# Shaping a minibinder against a bacterial acyl-CoA thioesterase

The target is a bacterial acyl-CoA thioesterase: MLSKDLSNYHDWHRTQLKIRFADLDKLAHVNNAKYLTYLESARIEYFQQIIGEEVNWSKQGIILAKASIDFLLPIQLEDIAVSVYTKCTRIGSKSFDLSYVITKDQGRIVASTGFTALVCFDYSENKTIEIPEKWRAKLEKN

The starting design is a 66-residue minibinder: LTLEARARVDKSNDAVFYRRVRELAAKLLNEVGDGADPNPPGATIVFEVTLDPDDPDYLILTARIV

Folding the sequences together gives this model.
């Protein structure tokens, strides 16, 4: 169940996360390392949405090849919740990019942006593989 | 002034890998923010992952503030 959406990202996947007291540093701001945790939660939820029930993690995986995160504004406890918006913004033959926007105030205020470049990988052969067609079809729809 | 950190990570353990990503980011941000401000304005962290040229079981994780 998601709260009201005041963002410019309404066609992106939205993950809403509560800000916890333990997330704060001594300045009462959410610790920068916690922003990375928010992105990880959003990526996991996004991937569960697009792949669903046919994941076979024992043979295939996703490896982070590159990532970037910009810290734009602080997040405080009185912001109550963050919304992370996630979209697949590039699809290659073996890799794809997920872009992220971390927001507060029901999506209205952008606090951070970033992306991850993810590569499909076969652990038994220690090599990159093409995006499975079933995954590709779902990534193309976002 | 060093705005880069590296770690060598066993590629067979995903949980350890992502923990090291967070650890490197925290290290760099503390150095730039003098440990007092976890959200320095305009900070951008870039991560790159490459194969360790000397051992195919390891990855080199490089974090850099831009």
């Amino acid at each position: 169940m998601l709260s009201k959406d005041l963002s410019n990202y309404h066609d992106w996947h939205r993950t809403q996360l509560k800000i916890r007291f333990a997330d704060l540093d001594k300045l009462a701001h959410v610790n920068n390392a916690k922003y990375l945790t928010y992105l990880e939660s959003a990526r996991i939820e996004y991937f569960q949405q697009i792949i669903g029930e046919e994941v076979n993690w024992s043979k295939q995986g996703i490896i982070l090849a590159k990532a970037s995160i910009d810290f734009l504004l602080p997040i405080q406890l009185e912001d109550i919740a963050v919304s992370v918006y996630t979209k697949c913004t590039r699809i290659g033959s073996k890799s794809f990019d997920l872009s992220y926007v971390i927001t507060k105030d029901q999506g209205r205020i952008v606090a951070s942006t970033g992306f991850t470049a993810l590569v499909c990988f076969d652990y038994s052969e220690n090599k990159t593989i093409e995006i499975p067609e079933k995954w590709r079809a779902k990534l193309e729809k976002n | 002034l060093t705005l880069e950190a590296r770690a060598r990570v066993d590629k067979s353990n995903d949980a350890v890998f992502y923990r090291r990503v967070r650890e490197l980011a925290a290290k760099l941000l503390n150095e730039v923010g003098d440990g007092a401000d976890p959200n320095p304005p305009g900070a951008t962290i870039v991560f790159e992952v490459t194969l360790d040229p000397d051992d195919p079981d390891y990855l080199i994780l490089t974090a850099r503030i831009v």

The site combines an exposed strand edge, roughly target I63 to F71, with a neighboring helix that carries target N32, L36, E40 and R43. The binder's second strand pairs with that edge through backbone hydrogen bonds to target A65, A67, I69 and F71. Its first helix lies across target L36 and L64, and the loop between these two elements reaches target D25 and N32.

All structures and outcomes here come from computational prediction, and nothing has been measured in a laboratory. Each variant is made from the best design so far and compared with it. Residues belong to the binder unless marked as the target's.

## 1. I45->L + V49->L

Both positions lie in the pairing strand. I45 hydrogen-bonds through its backbone to target I69 and rests on target F71, while V49 pairs with target A65 and contacts target L64. The variant comes out behind in the prediction and is dropped. It cannot be placed on the target with confidence, so there are no new contacts to interpret. Losing two β-branched residues, which favor extended backbones, may weaken the strand.

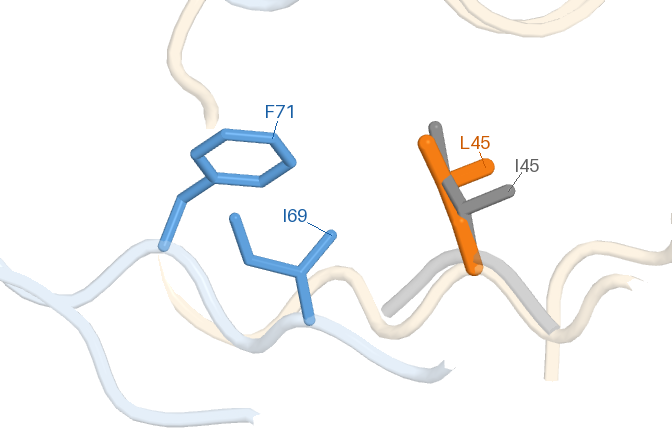
I45->L beside target I69 and F71, with the old side chain in gray, the new one in orange and target residues in blue. Each close-up shows one of several predicted models, with close polar atoms joined by dashes; the discussion ignores those that don't recur across predictions.

## 2. V21->M

V21 sits in the first helix and has no consistent contact with the target. With methionine there, the design is predicted to bind much more tightly and becomes the best so far. M21 reaches target L64, and in the loop N39 gains contacts with target D25 and N31 as P38 loses a backbone hydrogen bond. The longer, flexible side chain probably fills a hydrophobic gap that valine cannot span.

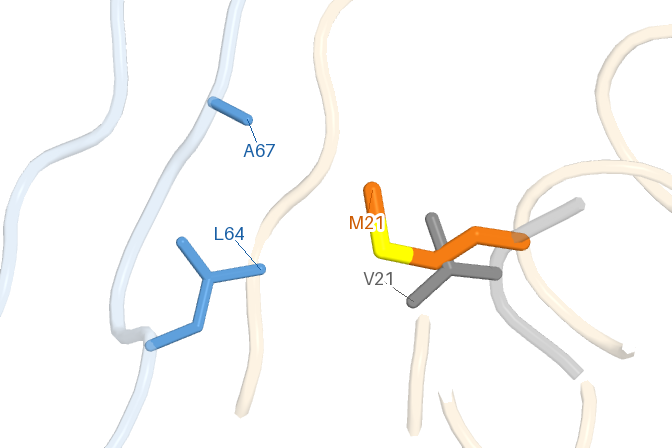
V21->M with target L64 and A67.

## 3. M21->H

Histidine replaces the methionine that lies against target L64. The predicted effect is strongly negative, and M21 stays. H21 still touches target L64 and even hydrogen-bonds to its backbone, but the binder shifts: F17 leaves that leucine, Y18 leaves target R43, and R22 leaves target L36. A rigid, polar ring seems a poor fit for this greasy patch, whatever hydrogen bond it brings.

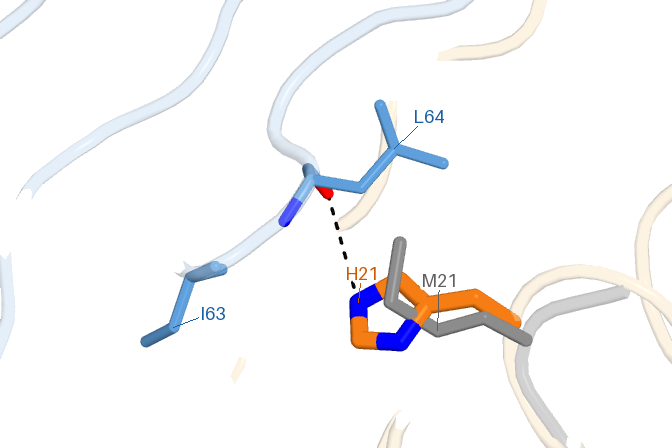
M21->H near target I63 and L64, with the old binder laid onto the new pose.

## 4. A36->E + N39->Q

In the loop, A36 only grazes target L27. N39 hydrogen-bonds to target D25 and to the backbone of target V30 and N32, and also lies against target N31. The pair is predicted to impair binding and is discarded. E36 finds no lasting partner, and Q39 holds on to target V30 and N32 but loses target D25 and N31. Either the thinner polar network or the added negative charge could be responsible.

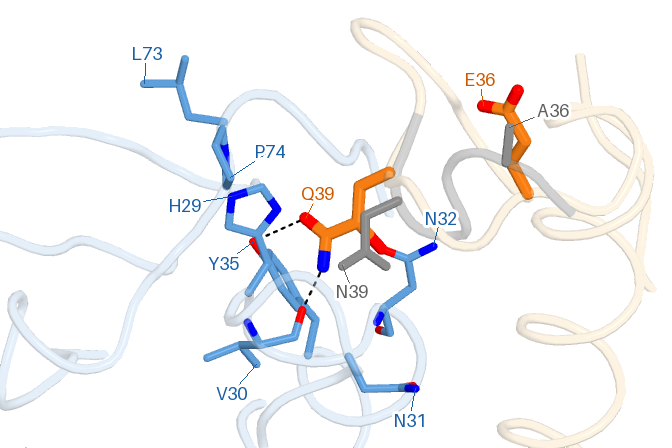
N39->Q and A36->E, with target residues including H29, V30, N31 and N32.

## 5. R22->E + N39->Q + P41->F

R22, in the helix, contacts target L36 and T37 and forms a salt bridge with target E40. N39 holds its polar network, and its loop neighbor P41 just brushes target F71 and L72. Predicted binding is essentially unchanged, so the variant is not kept. E22 trades the salt bridge for hydrogen bonds to target T37, Q39 loses target N31, and F41 spreads over target N32 and F71 through P74. Gains and losses may be cancelling.

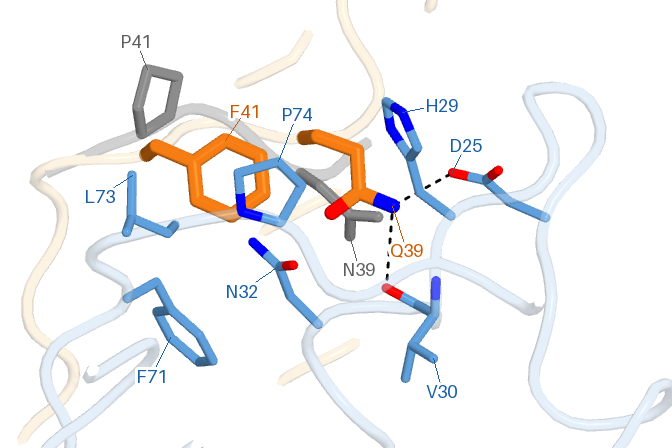
N39->Q and P41->F, with target residues including D25, N32, F71 and P74.

## 6. R22->W + F47->M

R22 bridges to target E40, while F47 pairs with target A67 and sets its ring against target L36 and A67. This variant is predicted to bind more weakly, and both substitutions are dropped. W22 makes broad contact with target L36, L39, E40, L64 and T116, but the binder moves, and M47 loses the strand pairing and only skims target A65. The bulky indole may push the binder off its seat, or the strand may need the phenylalanine.

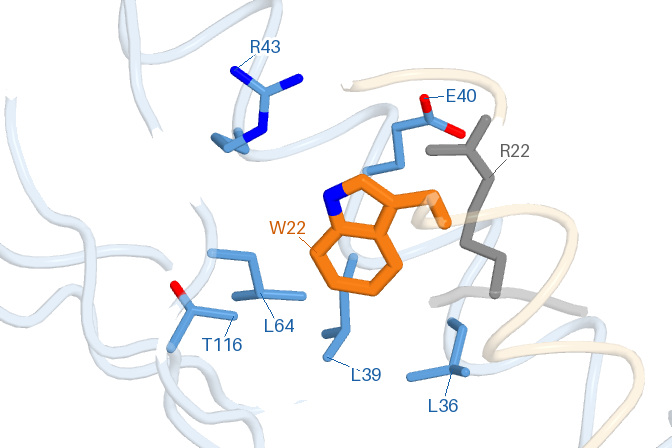
R22->W among target L36, L39, E40, R43, L64 and T116, with the old binder laid onto the new pose.

## 7. A43->I + V49->T

Toward opposite ends of the pairing strand, A43 bonds to the backbone of target F71, and V49 to that of target A65 while touching target L64. The substitutions are expected to enhance affinity, and both carry forward. I43 adds side-chain packing on target F71, and T49 adds a hydrogen bond to the backbone of target L64. Elsewhere, D14 gains a salt bridge with target R43. Both new residues are β-branched, which plausibly supports the strand, though their contributions cannot be separated.

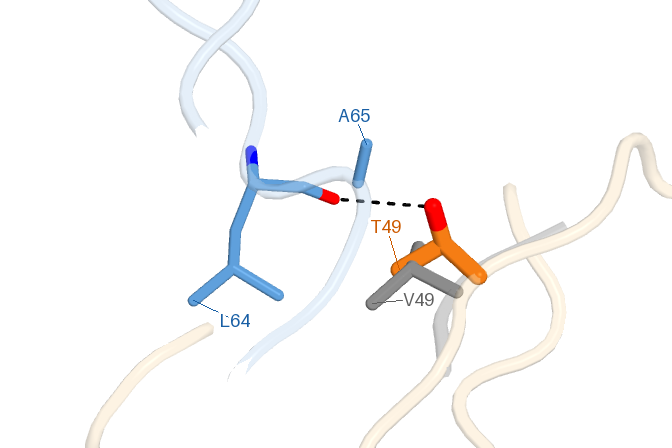
V49->T with target L64 and A65.

## 8. E48->A

E48, in the same strand, makes only glancing contact with target A65 and K66. The alanine variant comes out far behind in the prediction, so E48 is retained. A48 has no stable contact, and the distant loop residues G35, D37 and P38 let go of target K26, L27 and D25. The local contacts do not explain so large an effect, although longer-range attraction to target K66 might contribute.

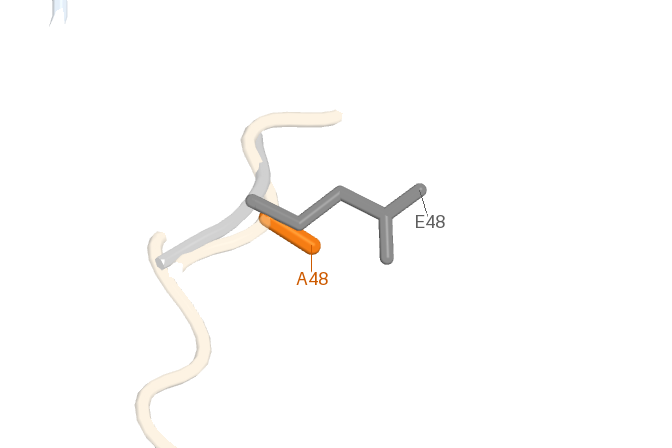
E48->A, with the old binder laid onto the new pose and no target residue close enough to draw.

## 9. V9->L + P41->F

V9 lies in an earlier loop with no regular target partner, and P41 sits at the fringe of target F71 and L72. The predicted effect is positive, making this the best design so far. L9 reaches target F121 as K11 gives up its contacts in that region, and F41 again covers target N32 and F71 through P74. Extra hydrophobic burial is the likely reason. F41 makes the same contacts in the neutral variant 5, however, so it cannot be credited alone.

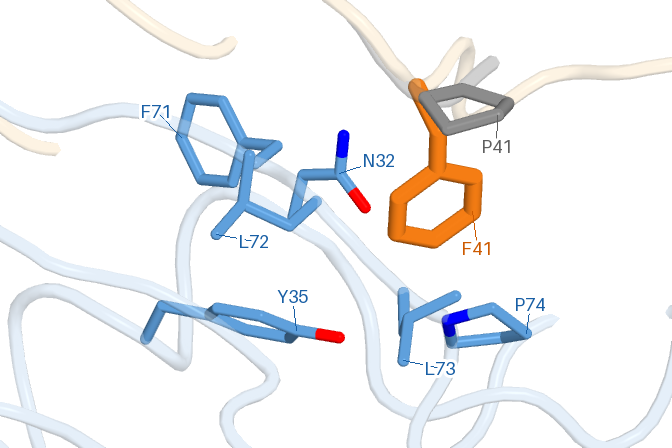
P41->F with target N32, Y35, F71, L72, L73 and P74.

## 10. F17->L + R22->E + N39->Q

In the helix, F17 rests on target I63 and L64, and R22 contacts target A33, L36 and T37 while bridging to target E40. N39 engages target D25, N31 and N32. Together the substitutions are predicted to improve binding, and all are kept.

L17 stays on target L64, now joined by Y18, while Q39 retains only target N32. E22 hydrogen-bonds to the side chain and backbone of target T37. It also sits close to the like-charged target E40, but R19 takes over that salt bridge and may offset the repulsion. Since E22 and Q39 bring no net gain in variant 5, either L17 or the changed background may make the difference.

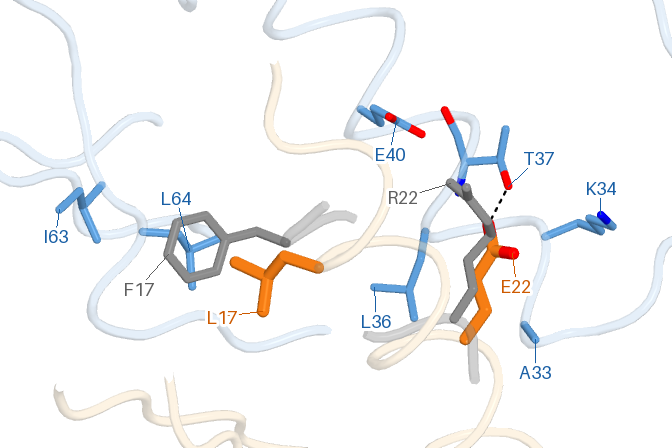
R22->E and F17->L, with target residues including L36, T37, E40, I63 and L64.

## 11. L17->K

Lysine replaces the helix leucine that touches target L64. The change is expected to reduce affinity, and L17 remains. K17 hardly reaches target L64, Y18 loses it too, and the salt bridge from R19 to target E40 disappears. A charged group probably resists burial here and unsettles its neighbors.

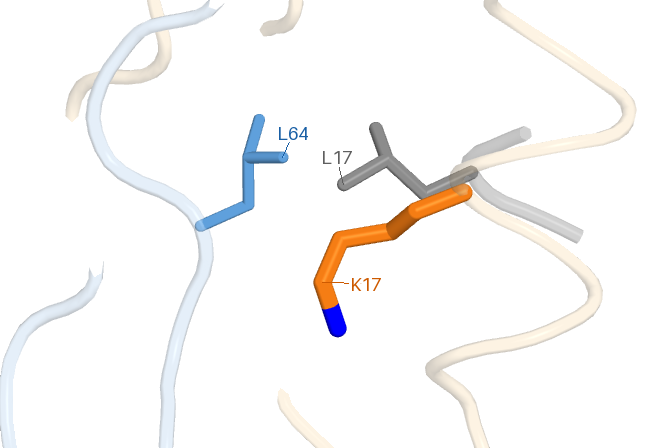
L17->K beside target L64.

## 12. S12->A + Y18->T + P40->M

The loop residue S12 has no persistent contact, Y18 lies against target E40 and L64, and P40 makes a backbone hydrogen bond to target N32. The variant comes out level in the prediction and is not adopted. A12 gains a backbone bond to target Y123, and M40 keeps the bond proline made. T18 stays on target E40 but exchanges target L64 for a hydrogen bond to target R43, so new polar contacts may simply balance lost packing.

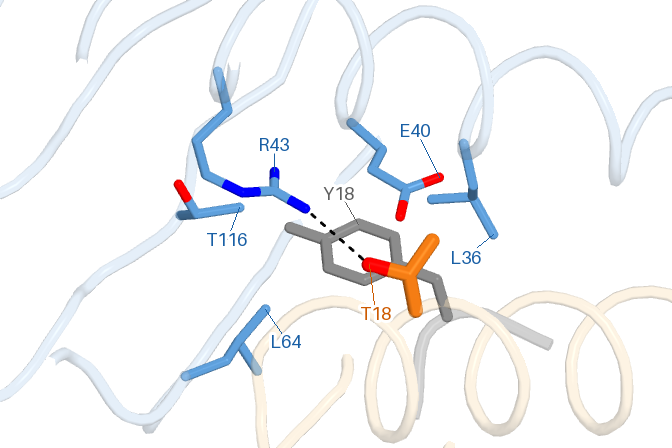
Y18->T with target L36, E40, R43, L64 and T116.

## 13. A5->K + K11->E + S12->A

Neither A5, in the first strand, nor S12 steadily touches the target, while K11 lightly meets target N56, W57, S58 and Y123. Binding is predicted to be weaker, and the variant is set aside. K5 and E11 find no partners, and A12 only grazes target I63 and Y123. Meanwhile L9 loses target I63 and Y18 loses target L64. The cost may be indirect, and it cannot be assigned to one substitution.

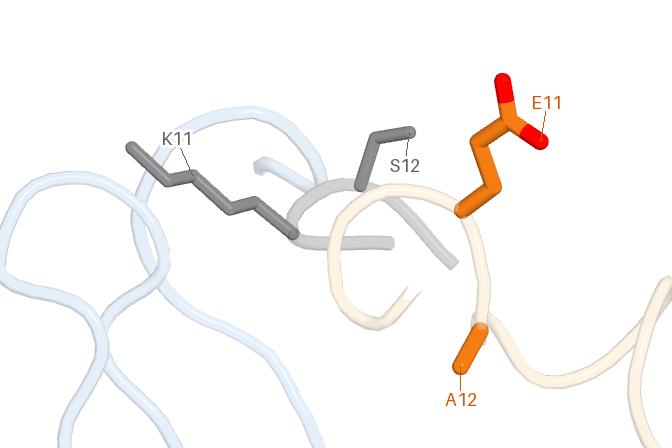
K11->E and S12->A, with the old binder laid onto the new pose and no target residue near enough to draw.

## 14. A26->D

A26, in the helix, is in marginal contact with target A33. The predicted effect is neutral, and alanine stays. D26 only brushes target N31 and A33, which suggests a rim position where a charge can remain solvated without contributing much.

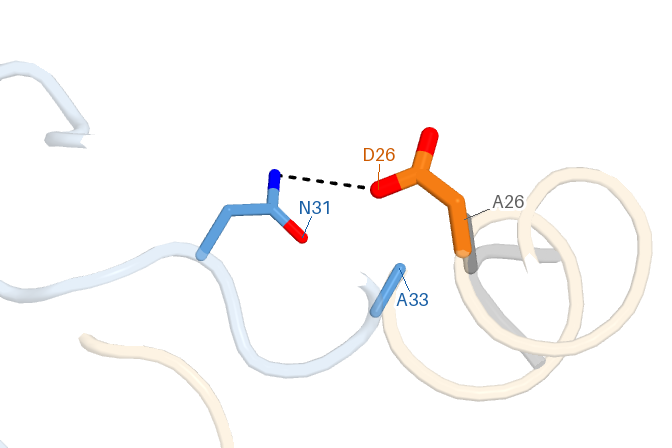
A26->D near target N31 and A33.

## 15. F47->L

F47 sits in the pairing strand with its ring against target L36 and A67. Leucine is predicted to impair binding and is not kept. L47 preserves both contacts and the backbone pairing, yet M21 and T49 lose their packing on target L64, and L9 leaves target I63. The larger aromatic ring may hold the surrounding hydrophobic cluster in place, a reading that also fits methionine in variant 6.

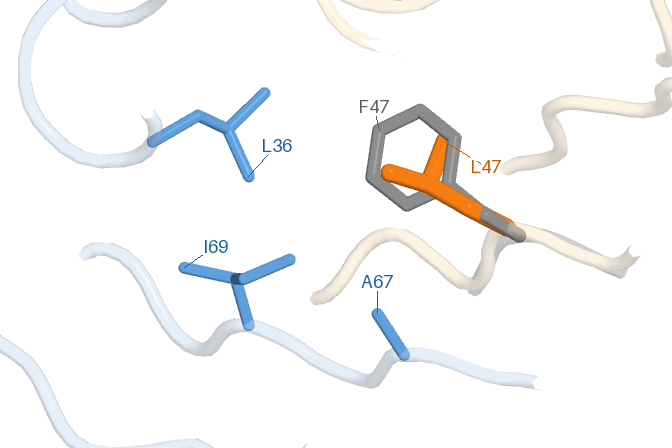
F47->L with target L36, A67 and I69.

## 16. Y18->T + P40->M

These substitutions return without S12->A, replacing the tyrosine on target E40 and L64 and the proline bonded to target N32. Predicted affinity is about the same, and neither carries forward. T18 again hydrogen-bonds to target R43, and M40 keeps the backbone bond. Both positions appear tolerant, and comparison with variant 12 suggests that A12 adds little.

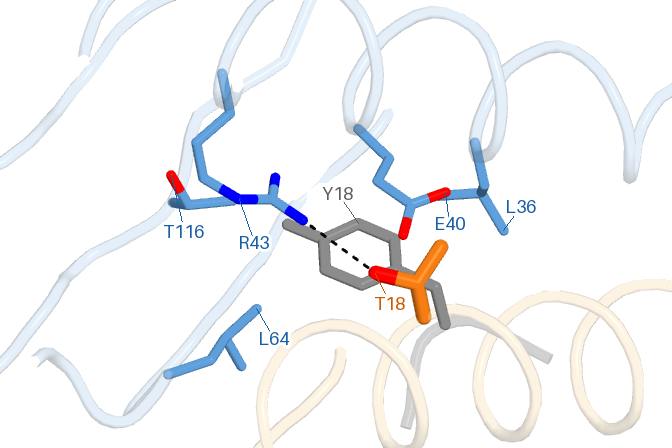
Y18->T among target L36, E40, R43, L64 and T116.

## 17. E48->D

This shortens the strand glutamate that skims target A65 and K66. The prediction shows no appreciable change, so E48 stays. D48 makes the same faint contacts. Set beside the large loss with alanine, this suggests that the negative charge matters more than side-chain length, even without a steady salt bridge.

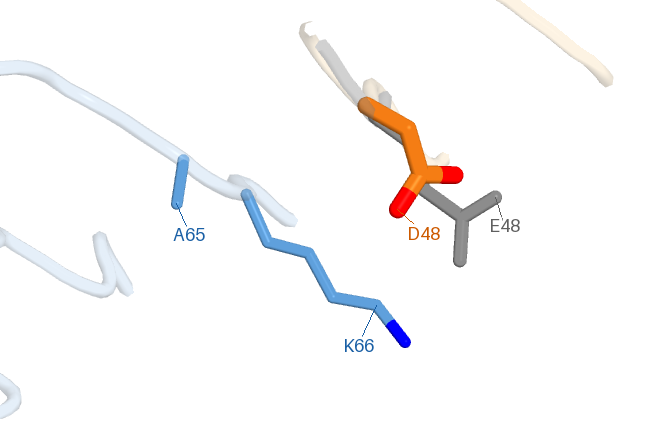
E48->D beside target A65 and K66.

## 18. V46->M

V46, in the pairing strand, lightly touches target K66, A67 and S68. The variant ties with the best design so far in the prediction and is not taken up. M46 does settle against target S68 and F115, but the added packing may be offset by the loss of a β-branched strand residue.

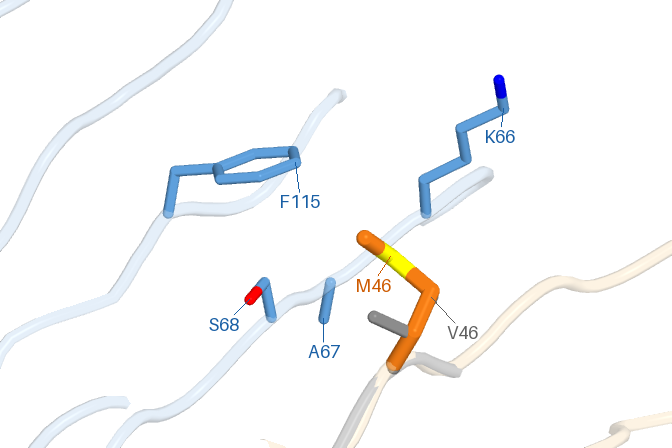
V46->M with target K66, A67, S68 and F115.

## The final design and what the target favors

The best design overall is variant 10, which is predicted to bind much more tightly than the start and has a confidently modelled interface. It carries V9->L + F17->L + V21->M + R22->E + N39->Q + P41->F + A43->I + V49->T.

Its sequence is: LTLEARARLDKSNDAVLYRRMEELAAKLLNEVGDGADPQPFGITIVFETTLDPDDPDYLILTARIV

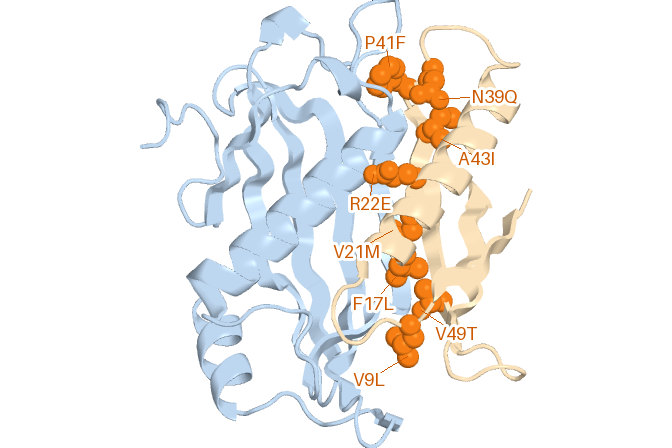
The final complex, with the target in pale blue, the binder in pale orange and the side chains that differ from the start as orange spheres.

The predictions favor a binder strand, positions 42 to 49, paired along target A65 to F71. They prefer phenylalanine at 47 and an acidic residue at 48, however slight its visible contacts. β-branched residues at 43, 45 and 49 also look suitable, though that evidence comes from paired substitutions.

Beside the strand, they favor nonpolar cover for target L36 and L64. Methionine at 21 is the clearest single gain, and leucine at 17 is preferred to lysine. Hydrophobic loop residues at 9 and 41 belong to a favorable combination, as does E22 bonded to target T37 with R19 bridging to target E40, but none of these is tested alone. Positions 18, 26, 40 and 46 tolerate the substitutions tried.

The predictions argue against histidine at 21 or lysine at 17, where polarity meets the hydrophobic patch, and against shrinking F47 or removing the charge at 48. New contacts are favored mainly when the strand pairing and the packing around target L64 stay intact.